# Designing a minibinder against FliW

The target was the flagellar assembly factor FliW from Eubacteriales.

Target sequence: MEEKQIKIKIPLGIPGFETYHEWNLILEKDTHLAQLVAINSEYVGFVLTHPEVYFPLYIEEIELDFEGEQILSVQCDTKLEVWNILCLDNDVLKTTINLKAPIIINLEKQLGYQLILNEEKYNSKVLLFSQKEERNCSEGVTG

Starting binder: SPEKELMERIVEAYREGNREEFEELARRARPVVLSLARKDGAPDPEEVFARFLLELLKEIEKQ

Backbone model:
């Protein structure tokens, strides 16, 4: 299984890790997963996923701020990727995703920016495997 | 291997929407994987389990 490694500069850093500006984005082939690992530190890294795997409308609802447009060198034809941090747990069922602070990546320019979403509906710890609960029992039922 | 068979069953339960089986197997994954890692002489069984979790996520997200 081949992995792509792409150097990403995050000029403003990530909250709590502001001194780390250079990262390797390690893409897991044929998945929507990646790892973001600080260059020159074996102890600093994040597991990322594309959020649309679990929340299909998320990327259409968020908007990059002006600071992000500047940091990411956004131009009219720029393609941006949205990645969200996963917090793994010893109980798989307690795995969470941070929907409040997506990492936006301009792969072509190799730039990253963590956008902080201030709307109340975005939470930093959302259960990843929140189920289609009751769909097994209510499938095909009105309401 | 027993580890791979467990992972395959967890992924299958998830994809089938069989929540009860998915949750049951997911809860059992830690003690099983740690036991196998210790039997294999792994210097850090917790790291083996952490890698199992990452591979499980990869399988769940495969198209």
């Amino acid at each position: 299984m081949e992995e792509k490694q792409i150097k990403i500069k995050i000029p403003l850093g990530i909250p709590g890790f502001e001194t780390y500006h250079e990262w390797n984005l390690i893409l897991e082939k044929d998945t929507h997963l990646a790892q973001l690992v600080a260059i020159n530190s074996e102890y600093v890294g994040f597991v990322l996923t594309h959020p649309e795997v679990y929340f299909p409308l998320y990327i259409e609802e968020i908007e990059l701020d002006f600071e992000g447009e500047q940091i990411l060198s956004v131009q009219c034809d720029t393609k941006l990727e949205v990645w969200n941090i996963l917090c793994l747990d010893n109980d798989v069922l307690k795995t969470t995703i941070n929907l409040k602070a997506p990492i936006i990546i301009n792969l072509e320019k190799q730039l990253g920016y963590q956008l902080i979403l201030n709307e109340e509906k975005y939470n930093s710890k959302v259960l990843l495997f929140s189920q289609k609960e009751e769909r097994n029992c209510s499938e095909g039922v009105t309401g | 291997s027993p580890e791979k068979e467990l992972m395959e069953r967890i992924v299958e339960a998830y994809r089938e929407g069989n929540r009860e089986e998915f949750e049951e197997l997911a809860r059992r994954a830690r003690p099983v994987v740690l036991s196998l890692a210790r039997k294999d002489g792994a210097p850090d069984p917790e790291e083996v389990f952490a890698r199992f979790l990452l591979e499980l996520l990869k399988e769940i997200e495969k198209q």

All structures and binding outcomes described here were predicted computationally, and none was measured.

1. The starting binder, the first working design, received Y14->V + R19->Y. Y14 in helix 1 had rested on target F129, and R19 in helix 2 on target Q131. Our model estimated that the pair diminished binding. No reliable bound structure emerged, but valine may have been too short to replace the aromatic ring.

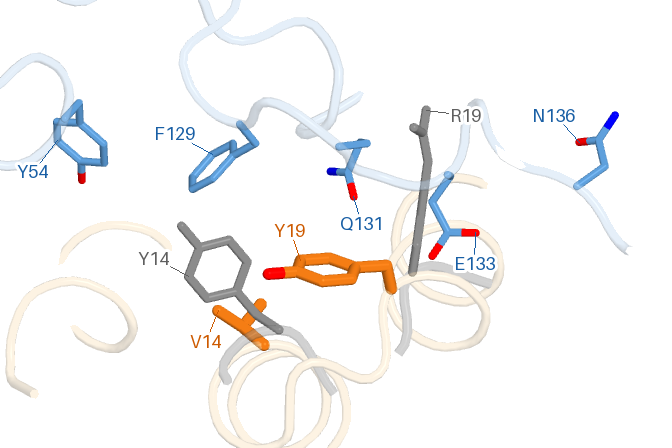
Y14->V + R19->Y near target Y54, F129 and Q131, with old side chains gray, new ones orange and target residues blue. Only one of the repeated predictions is pictured each time, with dashes for its possible hydrogen bonds; the description keeps to bonds found in a majority of the models.

2. F22->Y + L57->D altered binder residues that touched target L93 from helix 2 and target F129 from helix 3, respectively. Upon these mutations, the complex was predicted to form far less readily. Its geometry was uncertain; burying a carboxylate or a hydroxyl among nonpolar groups could have been costly.

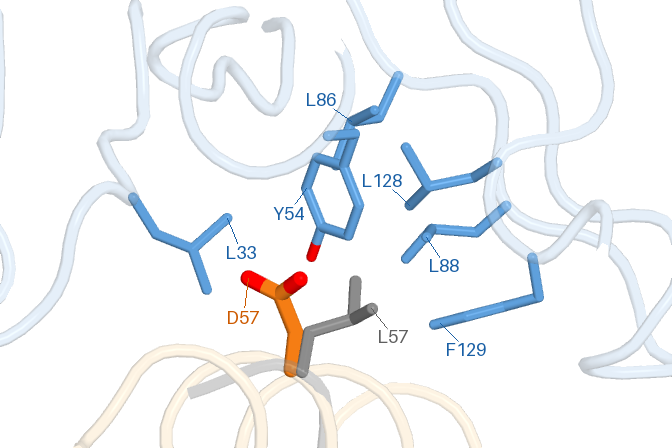
L57->D laid onto the earlier pose, near target L33, L86 and F129.

3. L57->I + K58->R was evaluated next. Binder L57 had contacted target F129, while its neighbor K58 lay against target T31 and L33 and formed a salt bridge with E28. This binder was expected to bind far more weakly than the working design. It could not be placed reliably, leaving the cost of two conservative mutations unexplained.

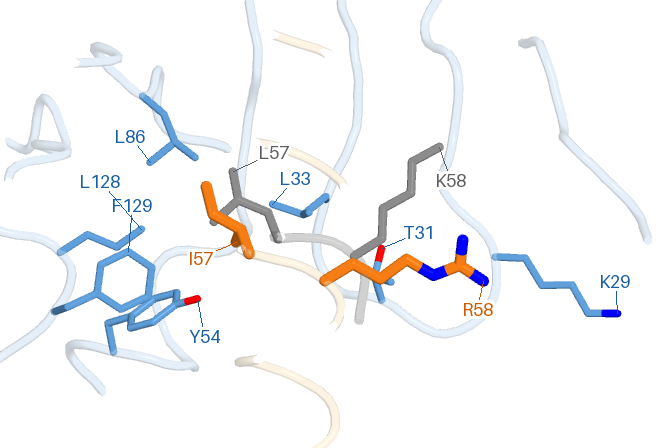
L57->I + K58->R near target T31, L33 and F129.

4. R30->Y + E61->D changed two hydrogen-bonding residues. R30 in helix 2 had bonded to target N90, and E61 in helix 3 to target T49, Y54 and the backbone of H32 and L33. Our model estimated little change in binding, and the working design was kept. Y30 lay against target N90, while the shorter D61 bonded to the side chain and backbone of target H32, perhaps offsetting the lost bonds.

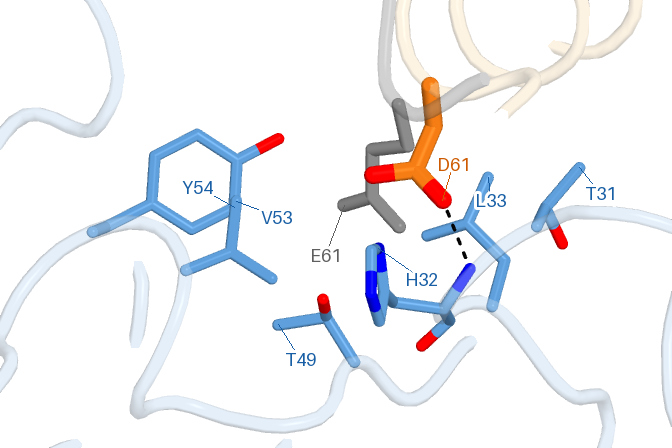
E61->D near target H32, T49 and Y54.

5. L57->K + K62->E replaced the leucine on target F129 and a helix 3 lysine that only grazed target D30 and T31. With these mutations, the modelled complex formed far less readily. No dependable structure resulted, but as in step 2, a charge at binder position 57 probably suited its nonpolar surroundings poorly.

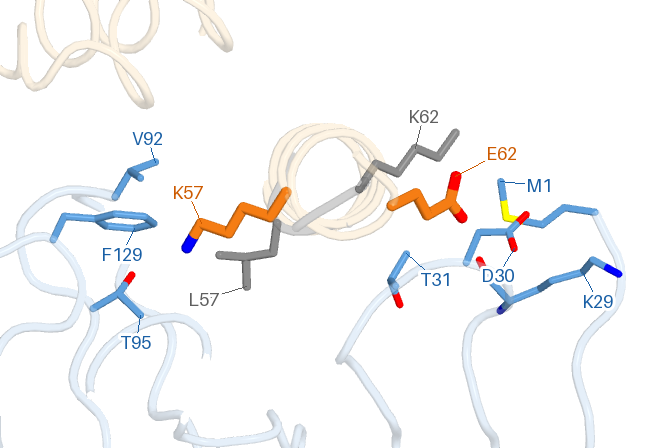
L57->K + K62->E laid onto the earlier pose, near target D30, T31 and F129.

6. Y14->W + L57->I changed two binder residues that both touched target F129. This binder was predicted to bind more strongly than the working design, and replaced it. W14 contacted target Y54, F129 and K132, and I57 settled against target L33. The larger indole plausibly covered more surface, although neither mutation was tested alone. Since I57 was tolerated here, suspicion for step 3 shifted toward K58->R.

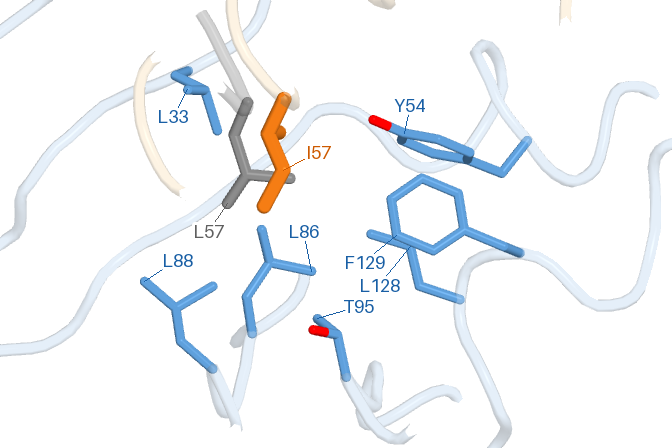
L57->I near target L33, Y54 and F129.

7. In helix 3, L53->A + K62->R replaced a leucine resting on target V92 and the lysine skirting target D30 and T31. Our model estimated that this diminished binding. Both new residues made only marginal contact, and binder R19 lost a hydrogen bond to the backbone of target F129. Alanine probably left a hydrophobic space underfilled.

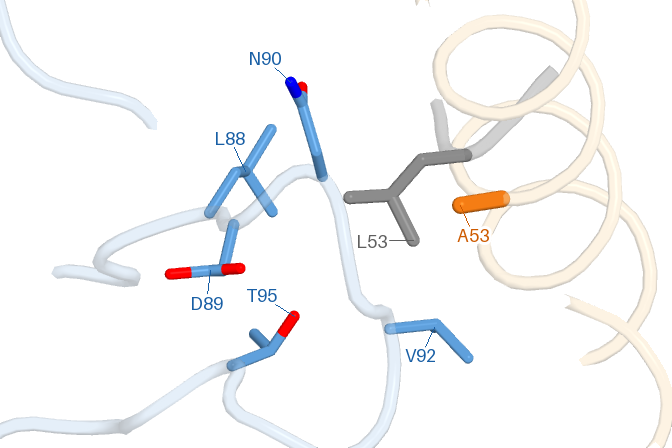
L53->A near target L88, N90 and V92.

8. L53->P + L56->Y again replaced the leucine on target V92, along with a helix 3 leucine that merely brushed it. Upon these mutations, the complex was expected to form far less readily. The new contacts could not be established. Proline, which lacks a backbone NH, may have disrupted the helix, and tyrosine may have added crowding.

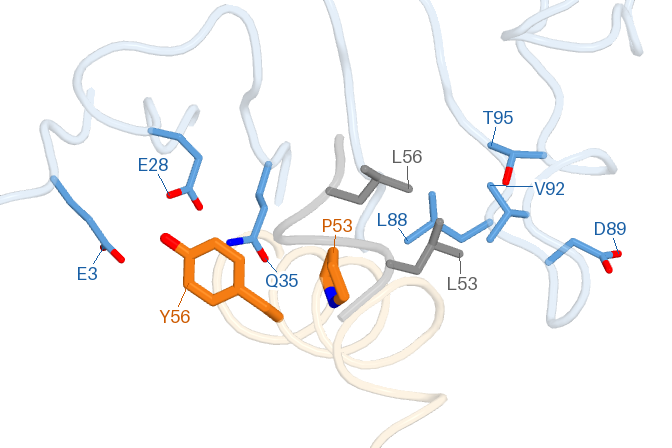
L53->P + L56->Y laid onto the earlier pose, near target L88, V92 and T95.

9. E16->Y + G17->W was then evaluated. E16 in helix 1 had no lasting target contact, and G17 in the following loop lay just within reach of target K132 and R135. Predicted binding was far weaker than for the working design. No clear binding mode emerged; the loop may have needed a backbone conformation favorable only to glycine.

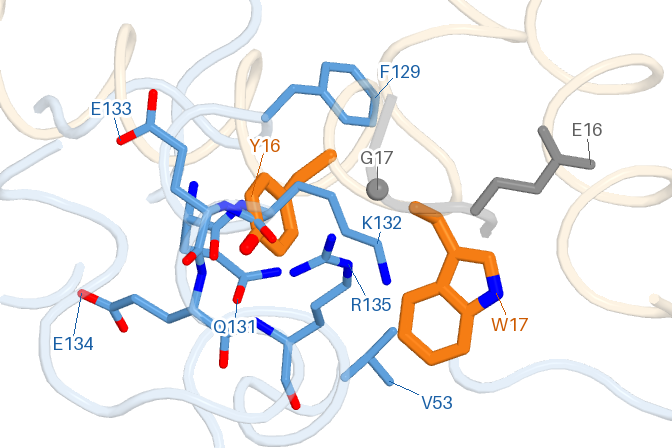
E16->Y + G17->W laid onto the earlier pose, near target K132 and R135.

10. R30->H + L54->I replaced the arginine against target N90 and a helix 3 leucine that scarcely reached target L33. Our model estimated that the pair greatly boosted binding, and it became part of the working design. H30 stayed on target N90, I54 engaged target V47 and L88, and W14 traded target K132 for R135. Isoleucine's branching may have fitted the hydrophobic patch better, but histidine could also have contributed.

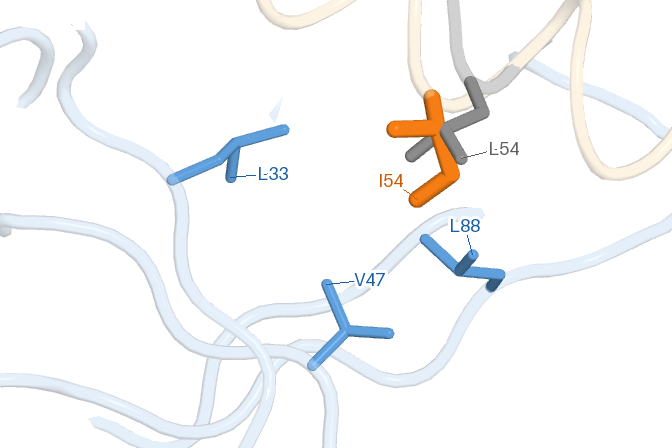
L54->I near target L33, V47 and L88.

11. M7->R + Q63->N changed a helix 1 residue and the binder's last residue, neither in persistent contact with FliW. After these mutations, the modelled complex formed about as readily, so they were not retained. The new side chains made no lasting contact either, which probably explained the indifference.

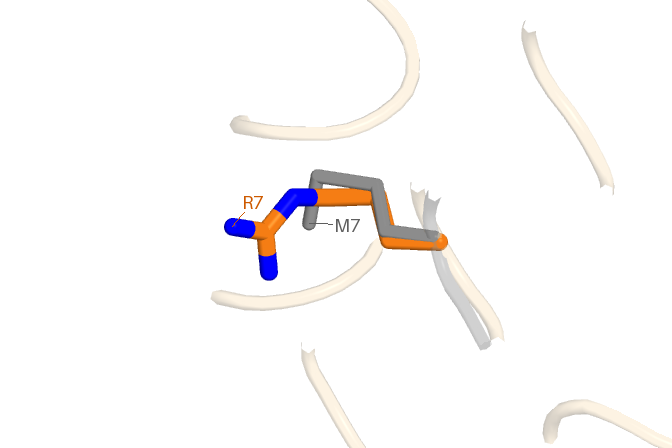
M7->R, with no target residue close enough to be drawn.

12. E12->R + A50->R was evaluated at sites in helices 1 and 3 that had no steady partners on FliW. This binder was predicted to bind more weakly than the working design. R12 remained unengaged, while R50 hydrogen-bonded to target Q35 and lay on G45, F46 and V47. However, the binder shifted, and its W14 and R19 lost contacts with target F129. The gains apparently did not repay those losses.

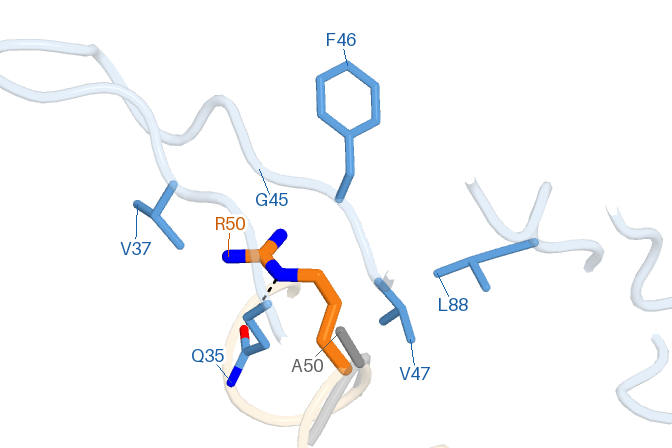
A50->R near target Q35, F46 and V47, with the old binder laid onto the new pose.

13. H30->R + I57->L restored two starting residues at sites touching target N90 and L33, respectively. Our model estimated that this sharply diminished binding. Both sites kept their partners, and R30 even regained its hydrogen bond, so local contacts did not explain the drop. Farther away, binder W14 lost its packing against target R135, and R19 against target S130 and Q131, possibly reflecting an altered fit.

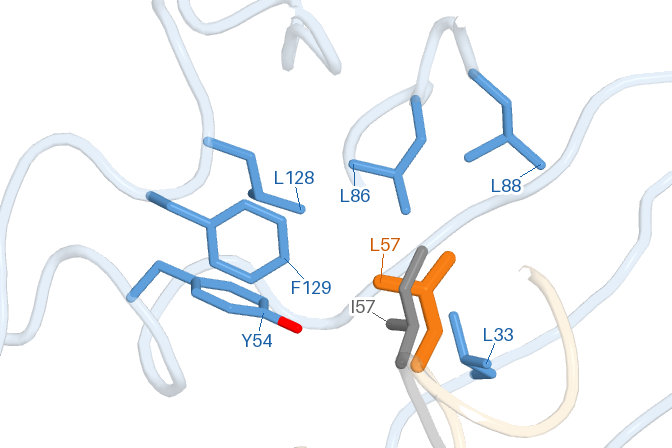
I57->L near target L33, L86 and F129.

14. R27->L + I54->V replaced a helix 2 arginine lying on target L93 and the isoleucine on target V47 and L88. Upon these mutations, the complex was predicted to form about as readily, and the working design stood. L27 kept the contact with target L93, whereas V54 only brushed target L33 and L88. Either both mutations were mild, or leucine compensated for the smaller valine.

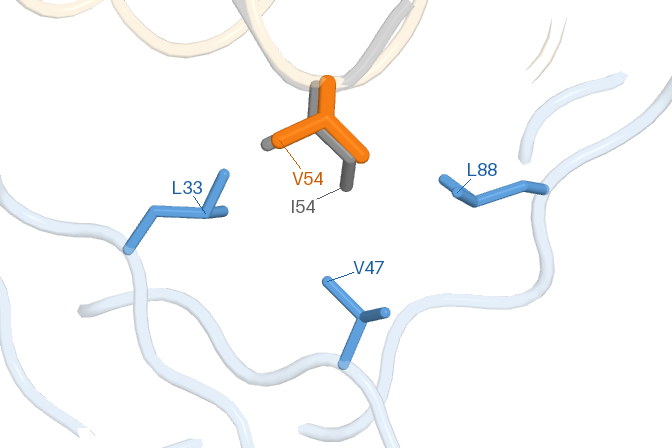
I54->V near target L33, V47 and L88.

15. W14->K + I54->E was evaluated next. Binder W14 had rested on target F129 and R135, and I54 on target V47 and L88. This binder was expected to bind far more weakly than the working design. Its placement was unresolved, but charges at two hydrophobic contacts would probably have sacrificed packing and been costly to strip of water.

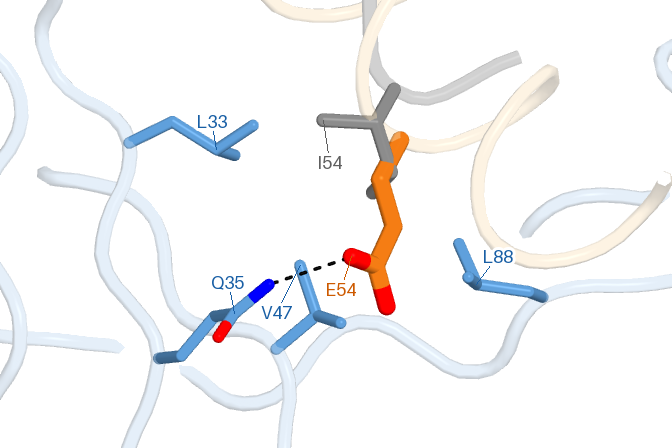
I54->E near target L33, V47 and L88.

16. E23->G + L56->K replaced a helix 2 glutamate against target L93 and the leucine at the edge of target V92. Our model estimated that the pair greatly diminished binding. It gave no trustworthy structure. Glycine may have loosened the helix and removed a contact, or lysine may have disturbed nonpolar packing.

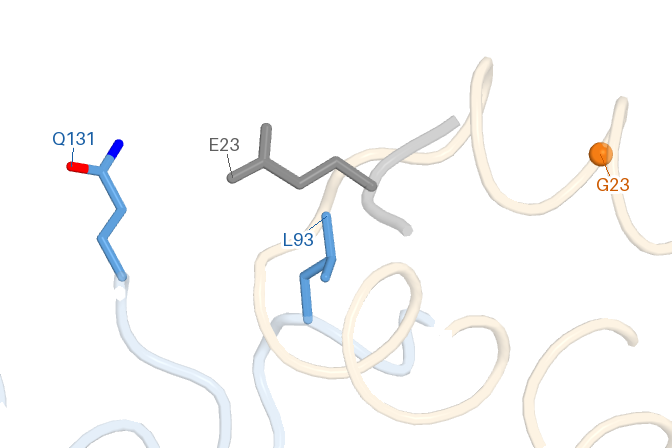
E23->G laid onto the earlier pose, near target L93 and Q131.

17. F22->Y + I54->V changed the phenylalanine bridging target L93 and F129 and the isoleucine on target V47 and L88. With these mutations, the complex was computed to form far less readily. No contacts could be assigned with confidence. Because V54 had been tolerated in step 14, the tyrosine hydroxyl was the likelier cause, consistent with step 2, though never tested alone.

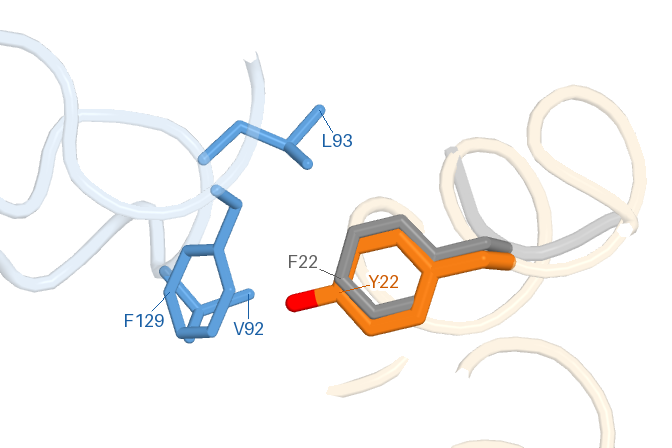
F22->Y near target V92, L93 and F129.

The best design came from step 10 and carried Y14->W + R30->H + L54->I + L57->I. It was predicted to bind far more strongly than the starting binder, with a confidently modelled interface.

Final binder: SPEKELMERIVEAWREGNREEFEELARRAHPVVLSLARKDGAPDPEEVFARFLIELIKEIEKQ

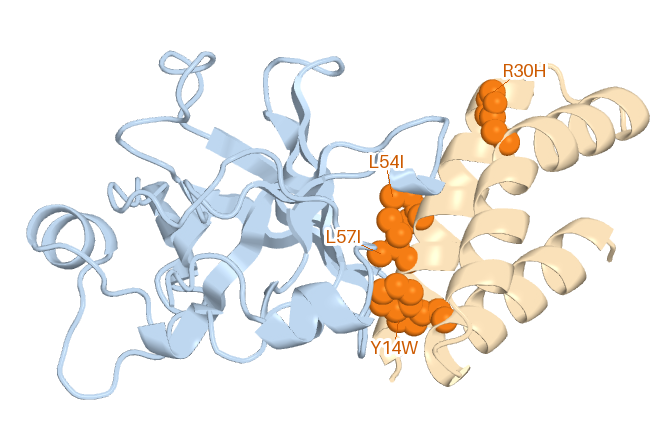
The final complex, with FliW pale blue, the binder pale orange and side chains that differ from the start as orange spheres.

Against FliW, the predictions favored a hydrophobic center with polar contacts around it, although paired mutations left individual contributions uncertain. Aromatic binder residues W14 and F22 met target F129, with F22 also reaching target L93. On helix 3, aliphatic side chains were preferred: L53 on target L88 and V92, I54 on target V47 and L88, and I57 on target L33. Around them, binder H30 lay on target N90, R19 bonded to the backbone of target F129 and S130, K58 paired with target E28, and E61 bonded to target T49 and Y54.

The predictions disfavored designs with charges at binder positions 14, 54, 56 or 57, small residues at 14 or 53, tyrosine at 22, or arginine at 50 or 58. They also argued against putting proline or glycine into the contacting helices, adding bulk around G17, or reverting H30 and I57 together.